# Reading a Minibinder's Interface with a Glycosyltransferase

The target is a bacterial glycosyltransferase family 1 protein. Its site spans helices and loops, mixing nonpolar side chains with serines and positively charged residues.

Target sequence: MKVLFLHSNRVDYLSEGLFHGLRVLLGSDCVDVPRHDSMYAPLTDSFRSRLRGGGFTLYGLLEDIPELAEARYFWEIDLDSYDLIVIANIWEQWQLFEKLSSRVKPEKMVILDGQDPPPIFPYSYSNLLKRPWLFFTSISQSKYFKREMFNGVYSRKLDRVLPLQLHKWIPSPKNIIPISFSIPEEKIWEENKNNKIKDFPVYMVDKEVADNISKSVFSDIRSDNYCFFSEEEYYSDLRQSRFGITTKRGGWDCLRHYELAANGCVLCFRDLDLKPKNCAPHGLNESNCIIYHNYQELIEKTSSLTTEEYLKLQEASYKWIKINSTKVRAKEFLQACSEF

Starting minibinder, 93 residues: RQYPFEFSESDGQVLPPEFADILLNADNGELGFEEILRRLPEDPDEPGKVRYSDLLRFAEDLDDLSAFEAEGGDDDEFDRRFQAIIDRHLRPR

Predicted starting complex, target first:
């Protein structure tokens, strides 16, 4: 199977993780256009420091394939040679989709939507008024992979003005498929029971929890970096910690969930029971993480665990992360793209 | 139903009649498309018309507010921003 992976100039953990997995499975049969420089080893420390989140987890892991330079240069001429064409960020690349839709059948084009907002492209007020033709394009005939997949509801408050739920009267995409972030297999710590010497990491995204735990610091999700010099320092802190604190931010799915589990933490996920069923992340529940709603509940639940109960949750969290590697995600993606 | 208003500055971007009908019949509960059109300022250069660019700017502010909600924005702050958008773009009832 030969895949053309057309990515945008924006940071997008969904598309980046999927690309990593596709390259692991397909090698040179997965062609990135443009060349996704941040994904290839080696990365200079200077370049890595400019990447979102300090360039951790996803970046600098792939072996470069210099022979792909020719395929990248001629990608648009050679469209017919590909079995799948991936539009990695439809909200940024809709003009590219329109350009290619005159030459490529909808069933060969695959759409990724890794944005935090629930609406499906093109459903926005601006697009409705400026680009109404987008509602009649072949986009509705292509497979559409949605990360933040809400149960048919876009925006509950703004539906009282110009409702984005126009899909009641306008055809909607027939092939909407849930998808989630993932983590490279090489980032999954195989000795996840060792070196647990404290309950919680230094940095965490839950301000209430961080304010109440000695030696912990609230990490604003608007920061592009954790307060670590290196991934090794970040991962070491996680590996020493029994639990990892996580929450919804702009979206329910965050690379942090996967990093915590990959480094042997039992996830403590604030308000996870409010997440729509089909919205990423998938497969998290009370059997493999701790759900809490405030600091007091978190401490009650974590402090009441016996060693045996903790180890059961840690093992369940490990099983969860093992099926959420970039390789597994890419296999699931390719299977969903199969016509059979 | 017929499209109830004429636009200036549309540059051919006027909604197709079937889309206008969908918006006019949408159940919104509070502030409908027809009321929005009535409350947008008239184009001073083309009396009796609404500038399509003014409608678009209103829609852009609604998209920003939708993003704020999706990012987990505070409900009280959402209501304040919504009222500010109304006050900025629409004449009083």
């Amino acid at each position: 199977m030969k895949v053309l992976f057309l990515h945008s100039n924006r940071v997008d953990y969904l598309s980046e993780g999927l690309f990593h997995g596709l390259r692991v499975l397909l090698g040179s049969d997965c062609v990135d256009v443009p060349r996704h420089d941040s994904m290839y080893a080696p990365l200079t420390d200077s370049f890595r420091s400019r990447l979102r989140g300090g360039g951790f987890t996803l970046y600098g892991l792939l072996e470069d394939i210099p022979e792909l330079a020719e395929a990248r240069y001629f990608w648009e001429i050679d469209l017919d040679s590909y079995d799948l064409i991936v539009i990695a960020n439809i909200w940024e690349q809709w003009q590219l989709f329109e350009k290619l839709s005159s030459r490529v059948k909808p069933e060969k084009m695959v759409i990724l939507d890794g944005q935090d907002p629930p609406p499906i492209f093109p459903y926005s007020y601006s697009n409705l008024l400026k680009r109404p033709w987008l509602f009649f394009t072949s986009i509705s005939q292509s497979k559409y992979f949605k990360r933040e997949m809400f149960n048919g509801v876009y925006s509950r408050k703004l539906d009282r003005v110009l409702p984005l739920q126009l899909h009641k009267w306008i055809p909607s995409p027939k092939n909407i498929i849930p998808i989630s972030f993932s983590i490279p297999e090489e980032k999954i710590w195989e000795e996840n029971k060792n070196n647990k010497i404290k309950d919680f990491p230094v940095y965490m995204v839950d301000k209430e929890v961080a304010d109440n735990i000695s030696k912990s610091v609230f990490s604003d999700i608007r920061s592009d970096n954790y307060c670590f010099f290196s991934e090794e320092e970040y991962y070491s802190d996680l590996r020493q910690s029994r639990f990892g604190i996580t929450t919804k931010r702009g979206g329910w799915d965050c690379l942090r969930h996967y990093e915590l589990a990959a480094n042997g933490c039992v996830l403590c996920f604030r308000d996870l029971d409010l997440k729509p069923k089909n919205c990423a992340p998938h497969g998290l529940n009370e059997s493999n993480c701790i759900i809490y709603h405030n600091y007091q509940e978190l401490i009650e639940k974590t402090s009441s665990l016996t060693t045996e109960e903790y180890l059961k949750l840690q093992e369940a969290s490990y099983k969860w992360i093992k099926i959420n590697s970039t390789k597994v995600r890419a296999k699931e993606f390719l299977q969903a793209c199969s016509e059979f | 139903r017929q499209y109830p208003f004429e636009f200036s500055e549309s540059d051919g971007q006027v909604l197709p009649p079937e889309f206008a009908d969908i918006l006019l019949n949408a159940d919104n509960g509070e502030l409908g498309f027809e009321e929005i059109l009535r409350r947008l300022p008239e184009d001073p250069d083309e009396p009796g018309k609404v500038r399509y660019s003014d409608l678009l700017r209103f829609a852009e502010d609604l998209d920003d507010l939708s993003a704020f909600e999706a990012e987990g924005g505070d409900d009280d702050e959402f209501d304040r921003r919504f009222q500010a958008i109304i006050d900025r773009h629409l004449r009083p009832r």

All structures and binding outcomes here are a computer model's predictions, not measurements. Each substitution is made in the baseline, the best binder so far.

## Trial 1

Problem: Ala84Asp changes a helix 4 residue with no stable target contact. Should this be considered a downgrade?

Solution: No, the prediction is essentially a lateral move, so the baseline stays. Aspartate also finds no lasting partner, which probably makes its charge unimportant here.

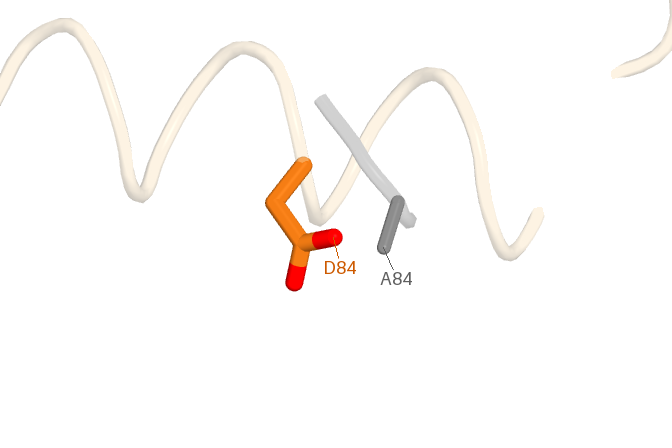
Ala84Asp appears with the old side chain gray and the new orange; target residues, otherwise blue, are too distant to draw. Here and below, any dashes link polar atoms that lie close in one sampled model; the text goes by what most predictions agree on, which may be fewer bonds.

## Trial 2

Problem: In helix 1, Phe19 rests against target Leu128, Pro132 and Phe136. Following Phe19Leu, how does binding compare?

Solution: Predicted binding is comparable, and Phe19 stays. Leucine loses target Phe136 but keeps Leu128 and Pro132, while binder Leu65 loses target Leu158. A smaller hydrophobic side chain apparently suffices.

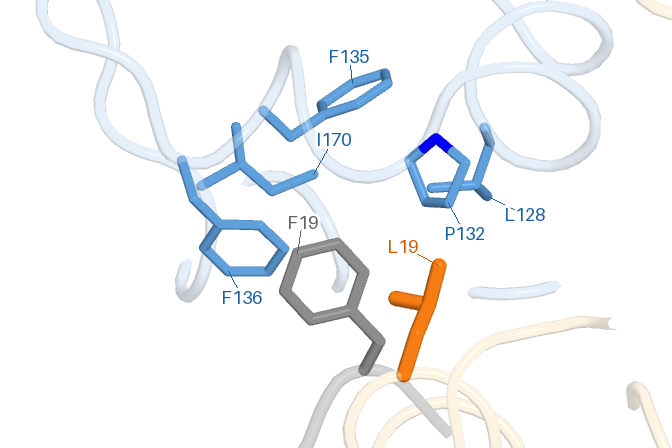
Phe19Leu is shown with target Leu128, Pro132 and Phe136.

## Trial 3

Problem: Binder loop residue Asn28 grazes target Asp159, Arg160 and Val161, while Ala70 in helix 3 meets target Pro118. Does Asn28His/Ala70Ile make the binder less sticky?

Solution: No, it is predicted to be stickier, and both substitutions enter the baseline. Ile70 reaches target Pro118, Phe150, Val153 and Tyr154, whereas His28 only brushes target Pro163. Binder Glu71 gains target Pro118, while Glu30 and Leu31 each lose a contact with target Arg160. Isoleucine plausibly fills a nonpolar patch, though neither substitution is tested alone.

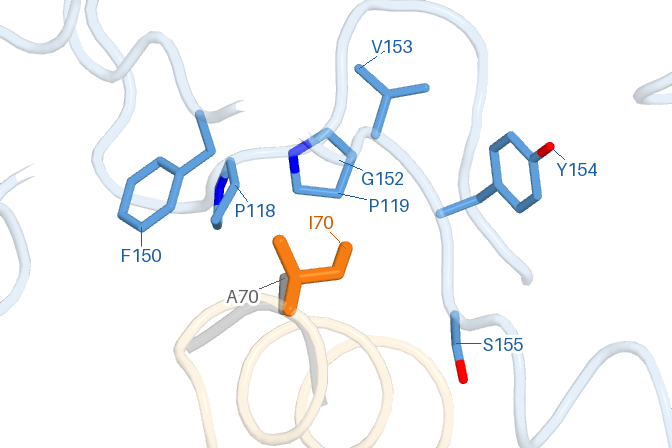
Ala70Ile is shown near target Pro118, Phe150, Val153 and Tyr154, with the old binder overlaid on the new pose.

## Trial 4

Problem: Asp63 in helix 3 lies against target Ser124 and Tyr125, hydrogen bonding to Ser126 and the backbone of Tyr125 and Ser126. Is Asp63Ala a downgrade?

Solution: Yes, a large predicted downgrade, so Asp63 stays. The variant cannot be placed reliably, leaving its contacts unknown. Alanine's side chain cannot accept hydrogen bonds, so an anchor is probably lost.

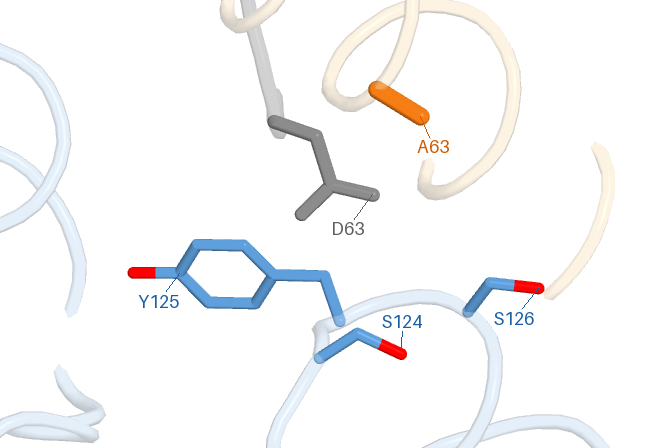
Asp63Ala is shown with target Ser124, Tyr125 and Ser126.

## Trial 5

Problem: Ile36 in helix 2 touches target Leu162. After Ile36Val, how does the binder compare with the baseline?

Solution: It is expected to bind comparably, leaving the baseline unchanged. The shorter valine makes no persistent contact, suggesting that this packing contributes little.

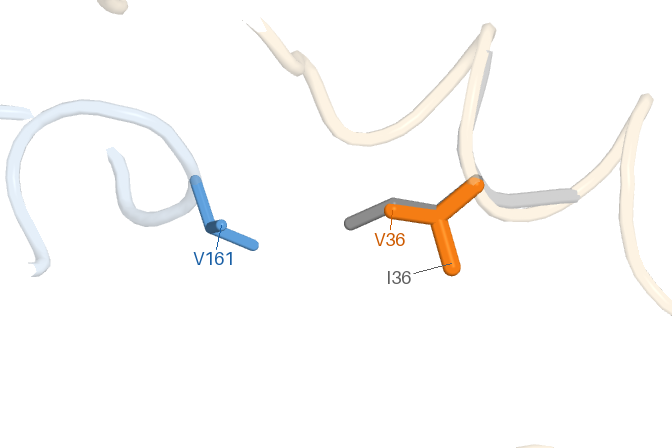
Ile36Val is shown near target Val161, with the old binder overlaid on the new pose.

## Trial 6

Problem: Gly12 sits in a binder loop without a regular target partner. Does Gly12Asp reduce stickiness?

Solution: No, modelled stickiness rises, and Asp12 joins the baseline. It has no regular partner either, so contacts do not explain the gain.

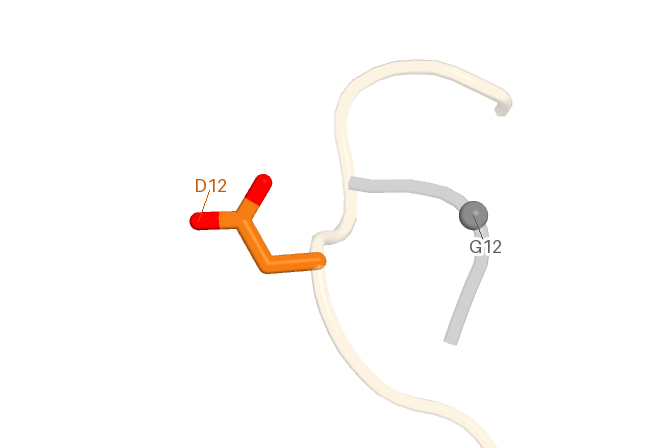
Gly12Asp is shown with the old binder overlaid on the new pose and no target residue near enough to draw.

## Trial 7

Problem: Binder loop residue Gln13 touches target Lys130 and hydrogen bonds to its backbone. Leu23 in helix 1 meets target Leu128 and Pro163. Does Gln13Tyr/Leu23Val count as a downgrade?

Solution: No, the computed result is a lateral move, and the baseline holds. Tyr13 preserves both interactions, while Val23 switches to target Pro132. Binder Pro16 and Ile22 gain target Trp133 and Phe136, respectively, and binder Ala26 loses target Pro163. Gains and losses may cancel.

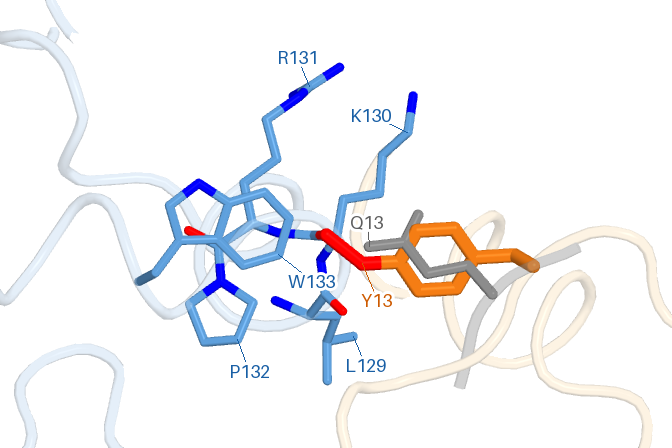
Gln13Tyr is shown with target Leu129 through Trp133.

## Trial 8

Problem: In helix 3, Leu56 contacts target Leu129 and Lys130, and Leu62 contacts target Tyr125 and Leu158. How does binding compare following Leu56Glu/Leu62Ala?

Solution: Predicted binding is far worse, so both leucines stay. Glu56 forms a salt bridge with target Lys130 but loses Leu129, and Ala62 keeps only target Tyr125. The charge pair seemingly cannot replace the hydrophobic packing, though each substitution's share is unknown.

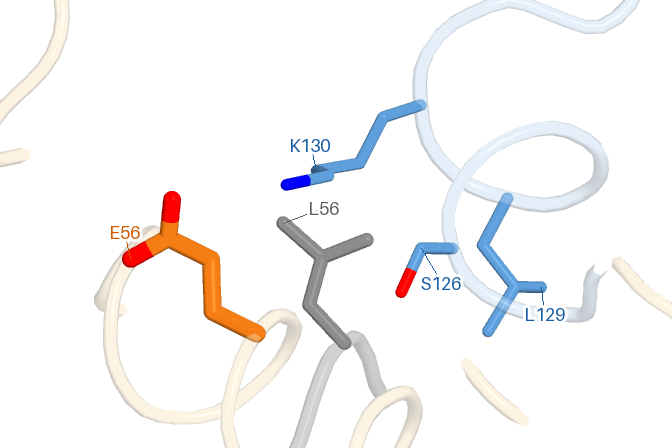
Leu56Glu is shown with target Ser126, Leu129 and Lys130.

## Trial 9

Problem: Gln13Leu replaces the loop glutamine that touches target Lys130 and hydrogen bonds to its backbone. Does the binder become less sticky?

Solution: Yes, it is predicted to be less sticky, and Gln13 remains. Leu13 merely skims target Leu129, although binder His28 settles against target Pro163. Glutamine and tyrosine side chains can both donate a hydrogen bond, while leucine's cannot, which may explain the decline.

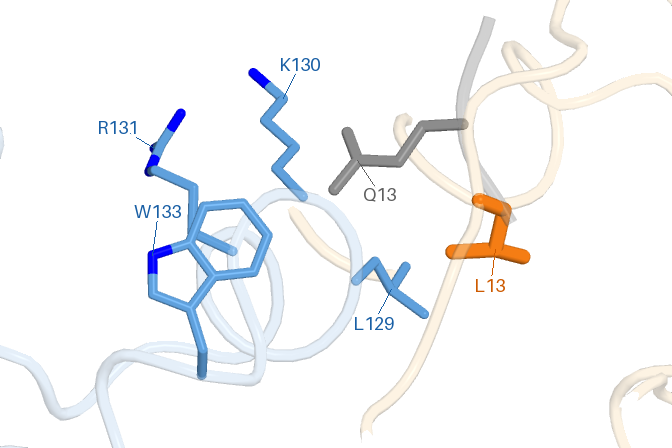
Gln13Leu is shown with target Leu129, Lys130, Arg131 and Trp133.

## Trial 10

Problem: Binder loop residue Asp27 grazes target Pro163, while Phe78 in helix 4 presses against target Lys157 and Leu158. Is Asp27Glu/Phe78Pro a downgrade?

Solution: Yes, the modelled downgrade is large, and the pair is dropped. Glu27 forms a backbone-to-backbone hydrogen bond with target Leu164, and Pro78 keeps only target Lys157. The binder shifts: its Asp79 gains a salt bridge with target Arg160, but its Leu62 and Leu65 lose target Leu158, and its Ile70 loses target Pro118. Proline may distort the helix, though its effect is not isolated.

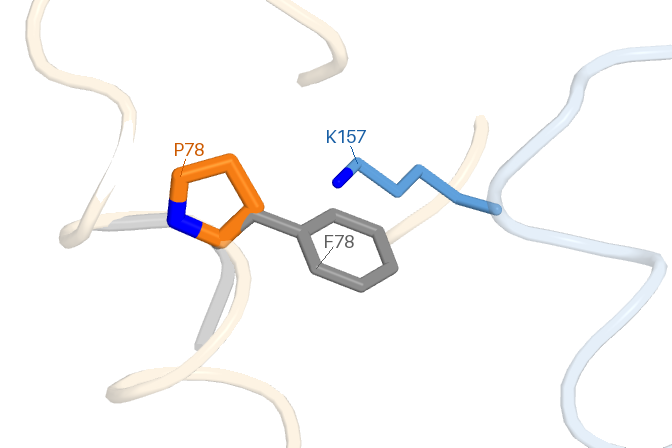
Phe78Pro is shown near target Lys157, with the old binder overlaid on the new pose.

## Trial 11

Problem: Phe33 in helix 2 brushes target Leu129, Val161 and Leu162. Glu69 in helix 3 contacts target Ser155 and Lys157, hydrogen bonding to the serine and the lysine's backbone. How does binding compare after Phe33Ser/Glu69Ser?

Solution: Expected binding is far worse, so the baseline stands. No trustworthy pose emerges. Serine may be too short to reproduce glutamate's bonds, or losing phenylalanine may loosen the binder's fold; this trial cannot separate the two.

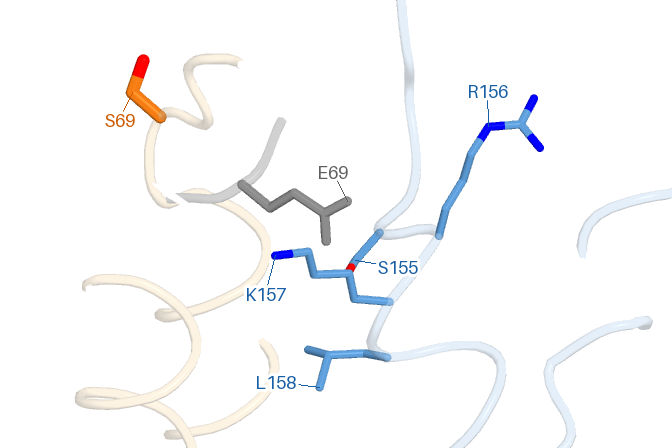
Glu69Ser is shown near target Ser155 through Leu158, with the variant overlaid on the earlier pose.

## Trial 12

Problem: Leu23 in helix 1 meets target Leu128 and Pro163, and binder loop residue Leu31 meets target Val161. Is the Leu23Phe/Leu31Ser variant less sticky?

Solution: Yes, computed stickiness falls, and neither substitution is kept. Phe23 holds no stable contact, Ser31 only grazes target Leu162 and Pro163, and binder Ile70 loses target Val153. Poorer packing at either substituted position could be responsible.

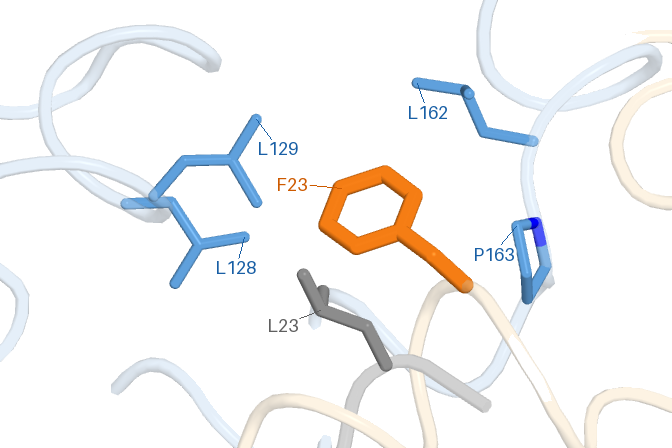
Leu23Phe is shown with target Leu128, Leu129, Leu162 and Pro163.

## Trial 13

Problem: Ala59 in helix 3 touches target Tyr125. Should Ala59Phe be considered a downgrade?

Solution: No, it is a predicted upgrade and becomes the baseline. Phe59 keeps target Tyr125 and adds Leu129, Leu162 and Leu164, while binder Phe33 also gains target Leu164. The ring probably fills hydrophobic space that alanine leaves empty.

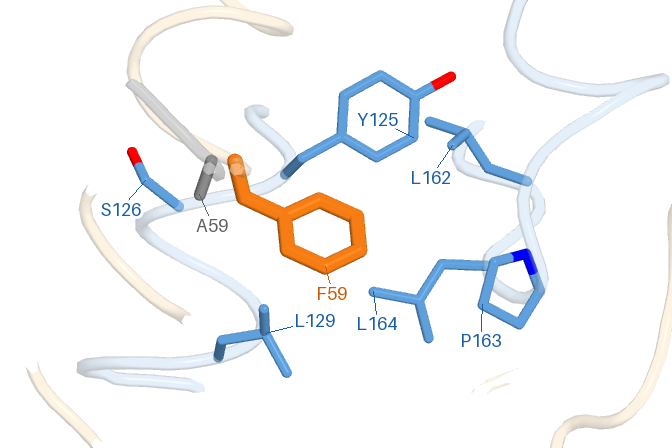
Ala59Phe is shown with target Tyr125, Leu129, Leu162 and Leu164.

## Trial 14

Problem: Binder loop residue Leu31 now shares a backbone-to-backbone hydrogen bond with target Val161. Following Leu31Phe, how does binding compare?

Solution: Predicted binding is worse, so Leu31 stays. Phe31 touches target Val161 without that bond. Binder Ile22, Leu56 and Leu62 gain packing, but its His28 and Ile36 lose some, and its Tyr52 loses a hydrogen bond to target Leu129's backbone. The ring may fit this loop poorly and disturb other contacts.

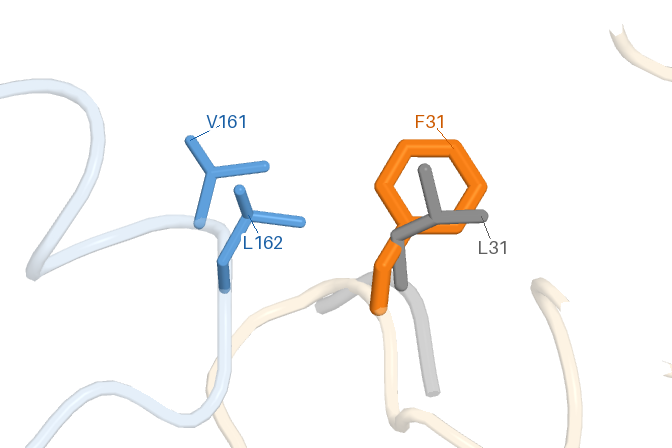
Leu31Phe is shown with target Val161 and Leu162.

## What the target wants

The best design carries Gly12Asp/Asn28His/Ala59Phe/Ala70Ile. It has a confidently modelled interface and is predicted to bind far better than the start.

Final sequence: RQYPFEFSESDDQVLPPEFADILLNADHGELGFEEILRRLPEDPDEPGKVRYSDLLRFFEDLDDLSAFEIEGGDDDEFDRRFQAIIDRHLRPR

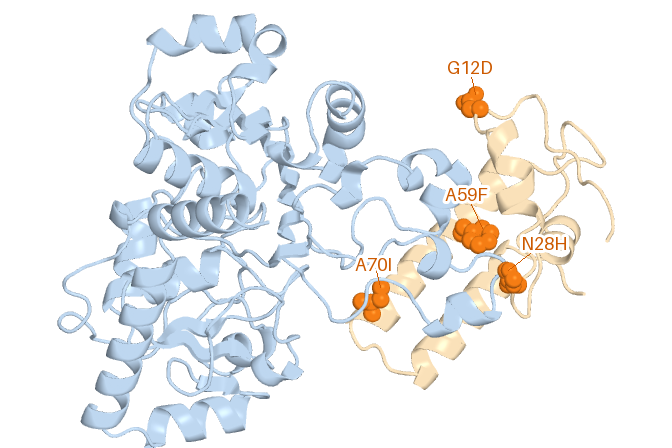
The final complex shows the target pale blue, the binder pale orange and the substituted side chains as orange spheres.

The predictions favor an interface built on binder helix 3. They prefer an aromatic ring at 59, against target Tyr125 and nearby leucines, and probably a branched hydrophobic residue at 70, against the target's Pro118 and Phe150 patch. They also favor hydrogen-bond acceptors: Asp63 for target Tyr125 and Ser126 and, less certainly, Glu69 for target Ser155 and Lys157.

Paired substitutions suggest keeping hydrophobic side chains at binder positions 33, 56, 62 and 78. In the binder's loops, the predictions favor aspartate at 12, a hydrogen-bond donor at 13 and leucine at 31. His28 ends up hydrogen bonded to target Lys168, but its own contribution is untested.

The predictions disfavor removing polar anchors, adding a ring at 31 and, on paired evidence only, trading hydrophobic packing for a salt bridge or placing proline at 78.